Designing a minibinder against TtuA

TtuA is a transcriptional regulator of the helix-turn-helix family. The sequence used here may cover only part of the protein.

Target sequence: MSDLGQPTLDQLRVFLSVVETGSFAAAARKLNRATSVISYTIANLESQLGVTLFDRQTTKKPSLTVEGKTVLAEARTVANGIDNLRAKVRSMLAGVEPEVHLVLDVMLPASRVTDALKAFRESFPSVALRLNVEALGAVTQLVLDGTAMIGVSGPLDANVSGIERIGIGSVELIPVASPSHPLSIGSHAPGAARDHTQLVLTDRSILTAGQDFAVVATHTWRLADLGAKHMLIKEGIGWGNMPEPMVRDDLDSGRLVRLTLPDCEGGIYKFQAIYRTDTPPGPATSFLIEHFRAQTKD

Starting binder, 86 residues: MSKEERALRQQIRAYMFAALLYLYQILKEDPSEENREFFEEQFKALEKLEEEFKSGNLDEISLREALKEMRKIYYKLFNYYRRLRR

The two are predicted to dock like this:
Amino acid sequence: MSDLGQPTLDQLRVFLSVVETGSFAAAARKLNRATSVISYTIANLESQLGVTLFDRQTTKKPSLTVEGKTVLAEARTVANGIDNLRAKVRSMLAGVEPEVHLVLDVMLPASRVTDALKAFRESFPSVALRLNVEALGAVTQLVLDGTAMIGVSGPLDANVSGIERIGIGSVELIPVASPSHPLSIGSHAPGAARDHTQLVLTDRSILTAGQDFAVVATHTWRLADLGAKHMLIKEGIGWGNMPEPMVRDDLDSGRLVRLTLPDCEGGIYKFQAIYRTDTPPGPATSFLIEHFRAQTKD
Amino acid sequence: MSKEERALRQQIRAYMFAALLYLYQILKEDPSEENREFFEEQFKALEKLEEEFKSGNLDEISLREALKEMRKIYYKLFNYYRRLRR
């Protein structure tokens, strides 16, 4: 088999257009070329490859040969590779991020995350995404050390410098326990919760070391995993403050009970989009910030 | 609204937001008279584009032109900030 030359990108795109539109004439209209130019381009491509791509039948629609189907698959791969290259170069020249590294507070409701990421894929399909989920001060630490370009953090110490903050709503933390837990039954005097093990989320960072969020009990189990906290509460090991969206189905089904405690009401867990002051976000990162902001406007 | 129109509108808003962040950062880094005048000029350009974009029933061609104009403003601000930081 002789190698009669290399196909050009134009020849491959003409071939793809004929397949996609279903006719030489439709491809000609799409590409703003004469139909004879389309036919000539395909014939040249066939000569260079040494194969026939379309049957010579005179039907309304060109049909691919066996070889044409194989070439189609490879032509699509090449076209996608070129499109990706052009998108990356354009991004570099325009200051658009080739990749966004996002770190999220574990308390952020899953629906807000999935909605944002679906929209991101639609609007910035060529931008890669790296995602970390962390607790408390670990989010801020990853942004400060440059690992992540953007974070969605919970409450921060006001003295953390070098960070810009944009409010993006909140979630209610509510005290819950299993229905069999002593605090779930009857009324309780102030201080009753102090006598029962409280399950408390902690983090791996030094930014919030020694800080407690809504902790009232004298005996605590400190956990680095919100999922583990949720499971232990459901099994009746202790009580804890949980994001309402995470436990909503459990509350509706009766697997968990919202506690009525006079001195422990949970609270509002505020979220902020954060980025380093010296590194303003580009368009792809700004999309995520604005999407999270828009989620809180009704 | 088509999927393409929705993506274009979201991109326009994303570029506008990024442009605003750079614009405020430029003024924060150097609140000189020159940069205050630059801020006002660029902020007005962004407001004008936003009003044209928000006026409603733009077709896909008009949305692509709006995106093109918003990108130009973003690129200008991005490069201005880079030169300021040198």

The site on TtuA brings together a helix end and loop at L93 to V96, the stretch around E122 to F124, strand residues such as E164, and a loop that leads through P280 into the helix carrying F287. The binder faces it with helices 1 and 3. All structures and binding effects here are computed, and none is measured. Each step tests a mutation on the baseline, the best design so far.

Problem: In binder helix 1, Q10 hydrogen-bonds to the target's S123 and rests against F287. Is Q10N predicted to impair binding?

Solution: No, predicted binding improves, and Q10N enters the baseline. Asparagine keeps the same contacts with a side chain one carbon shorter. The contacts alone do not explain the gain, though a less flexible amide may cost less to hold in place.

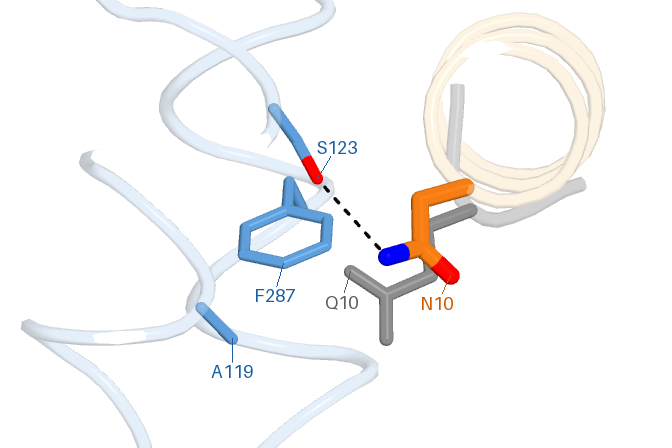
Q10N beside target A119, S123 and F287, with the old side chain gray, the new one orange and target residues blue. Here and below, any dashes link polar atoms that lie close in one sampled model; some don't hold up in repeat predictions, and the text doesn't count them.

Problem: Y75, in binder helix 3, has no steady contact with the target. Does Y75L give TtuA a stronger predicted partner than the baseline?

Solution: Yes, a stronger one, and Y75L is carried forward. Leucine settles against the target's A94, which the binder's R71 now reaches too. A smaller, nonaromatic side chain probably fits this helix end more easily than the tyrosine ring.

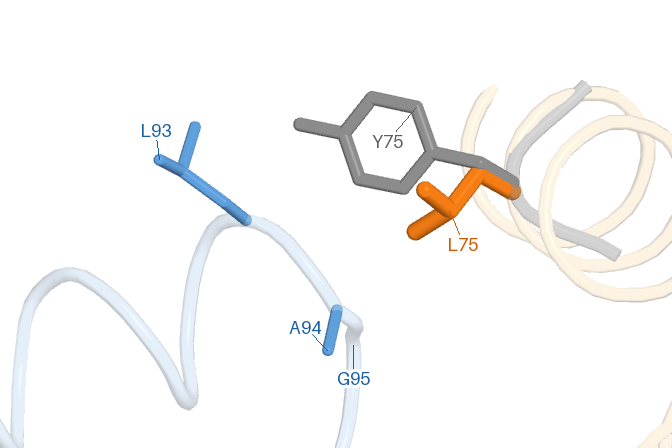
Y75L with target L93, A94 and G95.

Problem: The binder's A14, in helix 1, sits against target F124 and F287. Which direction does predicted binding move with A14G?

Solution: Upward, so A14G joins Q10N and Y75L in the baseline. Glycine only grazes target P283, S286 and F287, but the binder's A18, a turn along, now meets target G282. Glycine usually destabilizes a helix, yet removing the methyl group may let this one lie closer to the target.

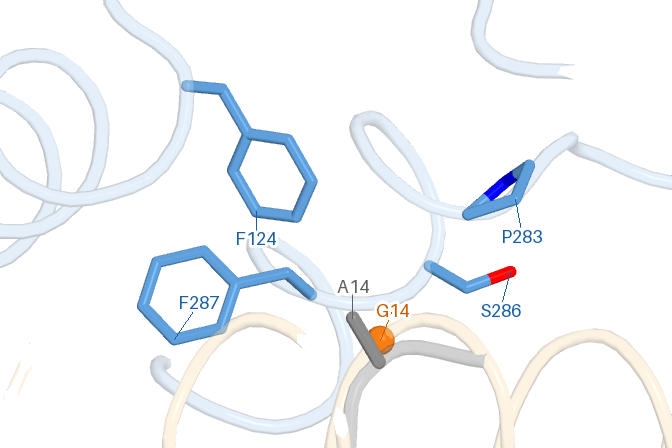
A14G with target F124, P283, S286 and F287.

Problem: Near the start of binder helix 1, R6 forms a salt bridge with target E122. Does R6M impair binding in the model?

Solution: No, predicted binding is left about intact, and the baseline keeps R6. Methionine finds no lasting partner, and the binder's K3 also loses touch with E122. This charge pair at the edge of the site seems to add little, perhaps because water competes for it.

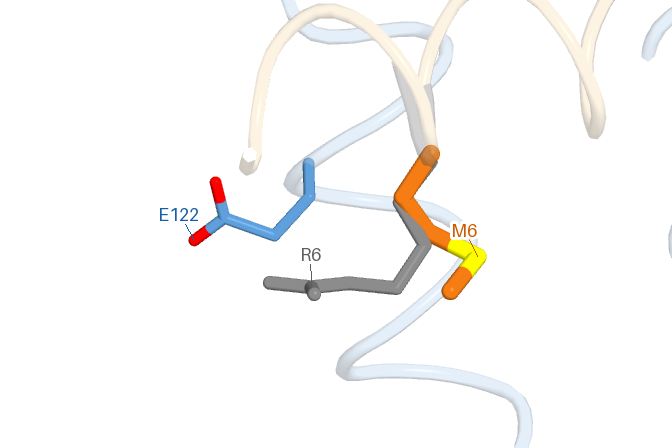
R6M with target E122.

Problem: F17, in binder helix 1, spreads across target I166, S286, I289, E290 and R293. Is F17L expected to make a stronger partner?

Solution: No, a roughly equivalent one, so F17 stays. Leucine gives up I166 and R293 but retains the rest, while the binder's A18 picks up target P283. A smaller hydrophobic side chain apparently covers enough of the patch.

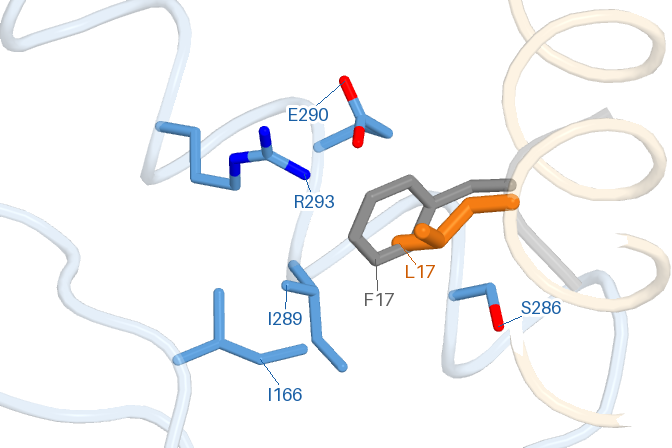
F17L with target I166, S286, I289, E290 and R293.

Problem: In binder helix 3, Y74 lies against target G95 and P283. Which way does computed binding move with Y74F?

Solution: Sharply downward, and the baseline keeps Y74. Phenylalanine still touches P283, but the G95 contact is gone and the binder shifts on the target. Only a hydroxyl has been removed, so that group probably helps position the binder. It hydrogen-bonds to the G95 backbone in the starting design, although that bond is not seen in the current baseline, which leaves the mechanism uncertain.

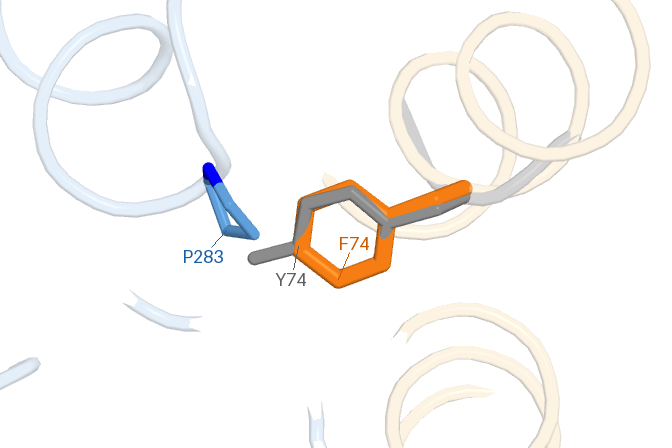
Y74F with target P283, the old binder overlaid on the new pose.

Problem: A7, in binder helix 1, only brushes target E122 and S123. Is A7K predicted to weaken binding?

Solution: No, predicted binding holds about level, and A7 is retained. Lysine reaches target S123 and P125 but forms no salt bridge with E122. There seems to be room here for a long side chain, with little reward for filling it.

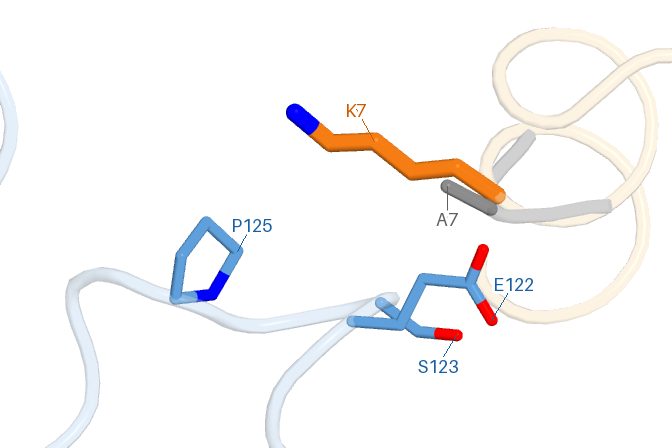
A7K with target E122, S123 and P125.

Problem: Q25, in binder helix 1, hydrogen-bonds to the backbone of target T277 and leans on P280. Does Q25R give the target a stronger partner in the model?

Solution: No, a comparable one, and the baseline is unchanged. Arginine touches T277 and P280 and forms a salt bridge with target E164. However, the backbone hydrogen bond disappears, as does the bridge from the binder's K28 to E164. The new charge pair probably just replaces the old one.

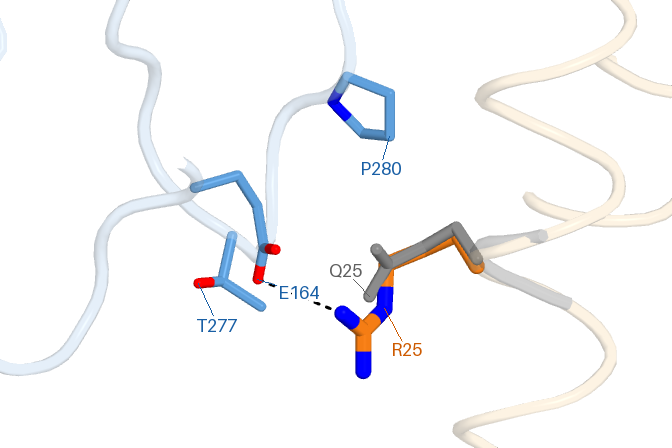
Q25R with target E164, T277 and P280.

Problem: The binder's R71, in helix 3, rests on target A94. Where does R71Q take predicted binding?

Solution: Nowhere much; it stays flat, and R71 remains. Glutamine hardly reaches A94, but the binder's Y15 gains contact there, which may compensate. The positive charge appears dispensable beside this uncharged residue.

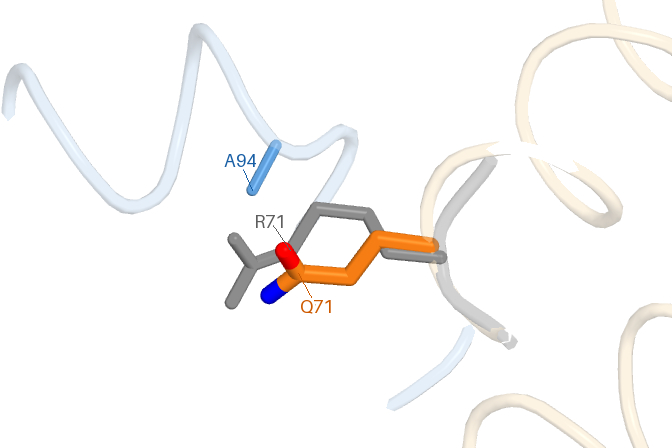
R71Q with target A94.

Problem: Back in binder helix 1, A7 makes only glancing contact with target E122 and S123. Does A7S impair modelled binding?

Solution: No, it is essentially unaffected, and the baseline keeps alanine. Serine adds a hydrogen bond to the backbone of target E122, which may merely replace one with water. Alanine, lysine and serine all fare alike here.

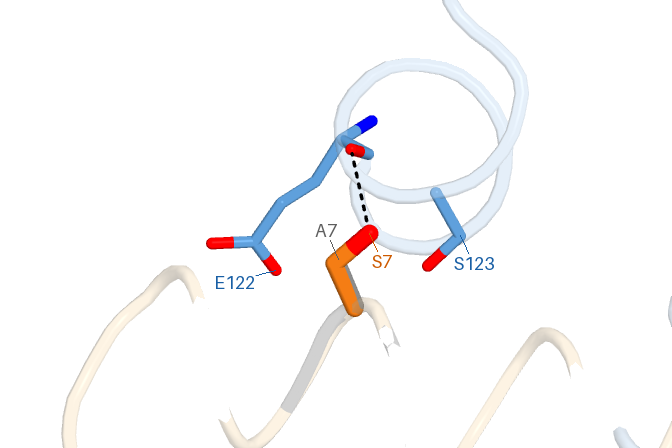
A7S with target E122 and S123.

Problem: L75, in binder helix 3, contacts target A94. Would L75M make a stronger predicted partner than the baseline?

Solution: No, an equivalent one, so leucine stays. Methionine lies against target G95 instead of A94. Trading one neighbour for the next suggests a shallow surface with no need for leucine's exact shape.

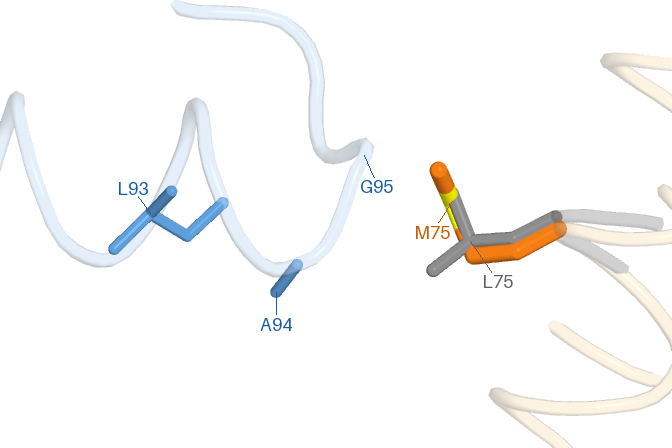
L75M with target L93, A94 and G95.

Problem: Starting again from the binder's L75 against target A94, which direction does predicted binding move with L75Q?

Solution: It stays about flat, and L75 is kept. Glutamine hydrogen-bonds to the backbone of target L93 and A94, a natural role at a helix end, where carbonyls are often free. Since leucine, methionine and glutamine perform alike, moderate size and flexibility probably matter more than hydrophobicity.

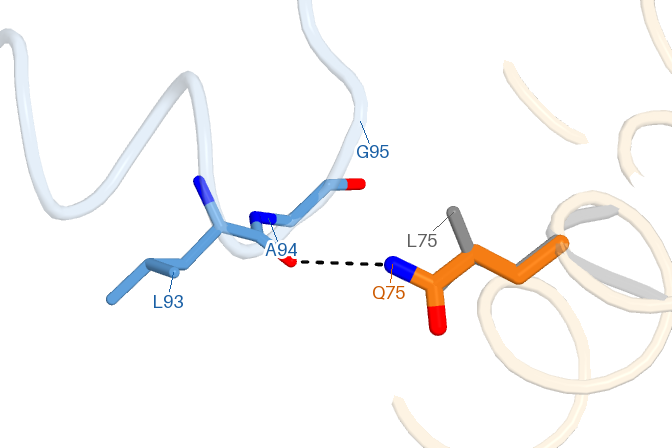
L75Q with target L93, A94 and G95.

Problem: K3, at the tip of binder helix 1, touches target E122. Is K3R expected to impair binding?

Solution: No, predicted binding is left much as it was, and K3 remains. Arginine carries the same charge and makes the same contact, so the target probably meets a very similar surface.

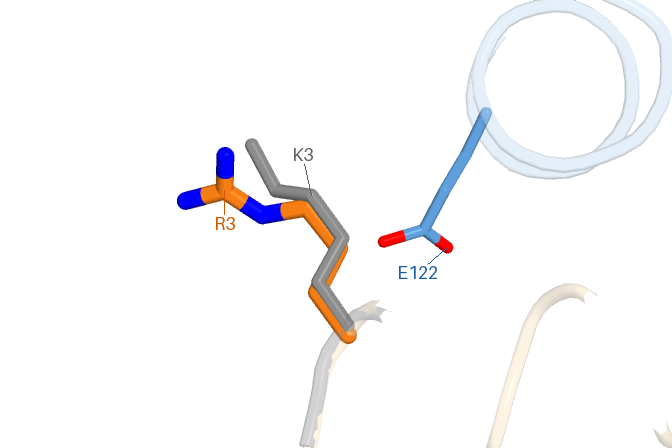
K3R with target E122.

Problem: The binder's F17 covers target I166, S286, I289, E290 and R293 from helix 1. Does F17R offer TtuA a stronger partner in the model?

Solution: No, a far weaker one, and F17 stays. Arginine keeps S286 and forms a salt bridge with target E290, but abandons I166 and I289 and brings its positive charge close to target R293. New contacts from binder A18 to target P283, and a hydrogen bond from binder R85 to the target's D278 backbone, do not rescue it. Leucine also loses I166 without harm, so the likelier causes are charge repulsion and the loss of nonpolar cover on I289.

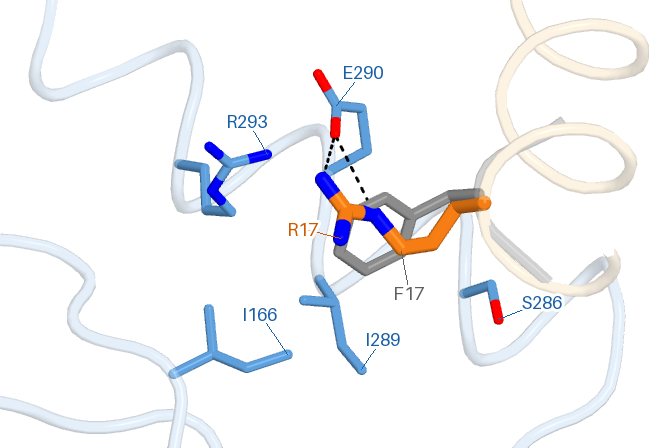
F17R with target I166, S286, I289, E290 and R293.

Problem: L21, in binder helix 1, nestles against target Y275 and P281. Which way does computed binding move with L21A?

Solution: Hardly at all, and the baseline keeps L21. Alanine only skims target Y275, P280 and P281. Meanwhile, binder R13 gains contact with target E290, and binder F17 loses target R293. These changes do not clearly explain why removing so much hydrophobic bulk is tolerated.

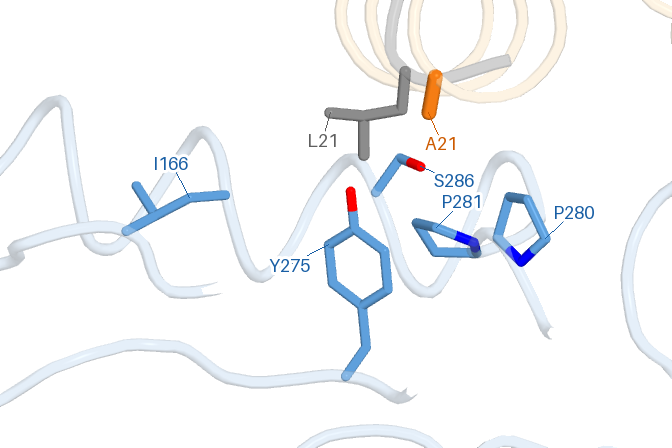
L21A with target I166, Y275, P280, P281 and S286.

The best design overall is Q10N+A14G+Y75L. It is predicted to bind far better than the starting binder, and its interface is modelled with confidence.

Final sequence: MSKEERALRNQIRGYMFAALLYLYQILKEDPSEENREFFEEQFKALEKLEEEFKSGNLDEISLREALKEMRKIYLKLFNYYRRLRR

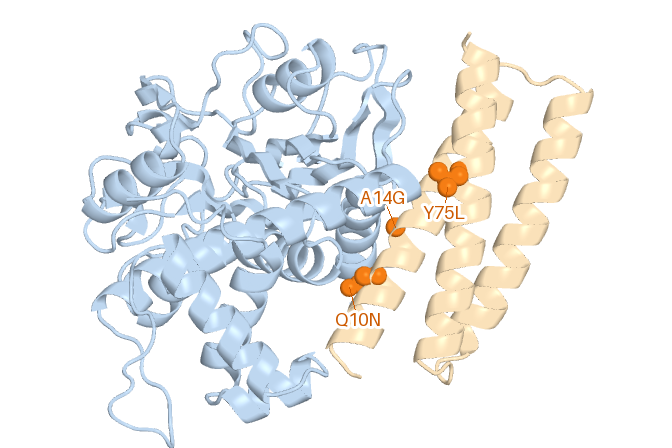
The whole final complex, with the target pale blue, the binder pale orange and side chains that differ from the start as orange spheres.

For this target, the predictions favor a close fit along binder helix 1: asparagine at 10 against the target's S123 and F287, glycine at 14, and phenylalanine or leucine at 17 over the target's I289. In helix 3 they favor tyrosine at 74, hydroxyl included, and a medium-sized, nonaromatic residue at 75 beside the target's L93 to G95. Binder Q11, Y15 and Y22 add hydrogen bonds to the target backbone, and Y81 rests on target P280, but these positions are never varied, so their importance is untested.

Binder positions 3, 6, 7, 21, 25 and 71 each tolerate the substitutions tried, and a new salt bridge or hydrogen bond does not by itself improve predicted binding. The choices to avoid are phenylalanine at 74 and arginine at 17, where it covers a partly hydrophobic patch poorly and faces the target's own R293.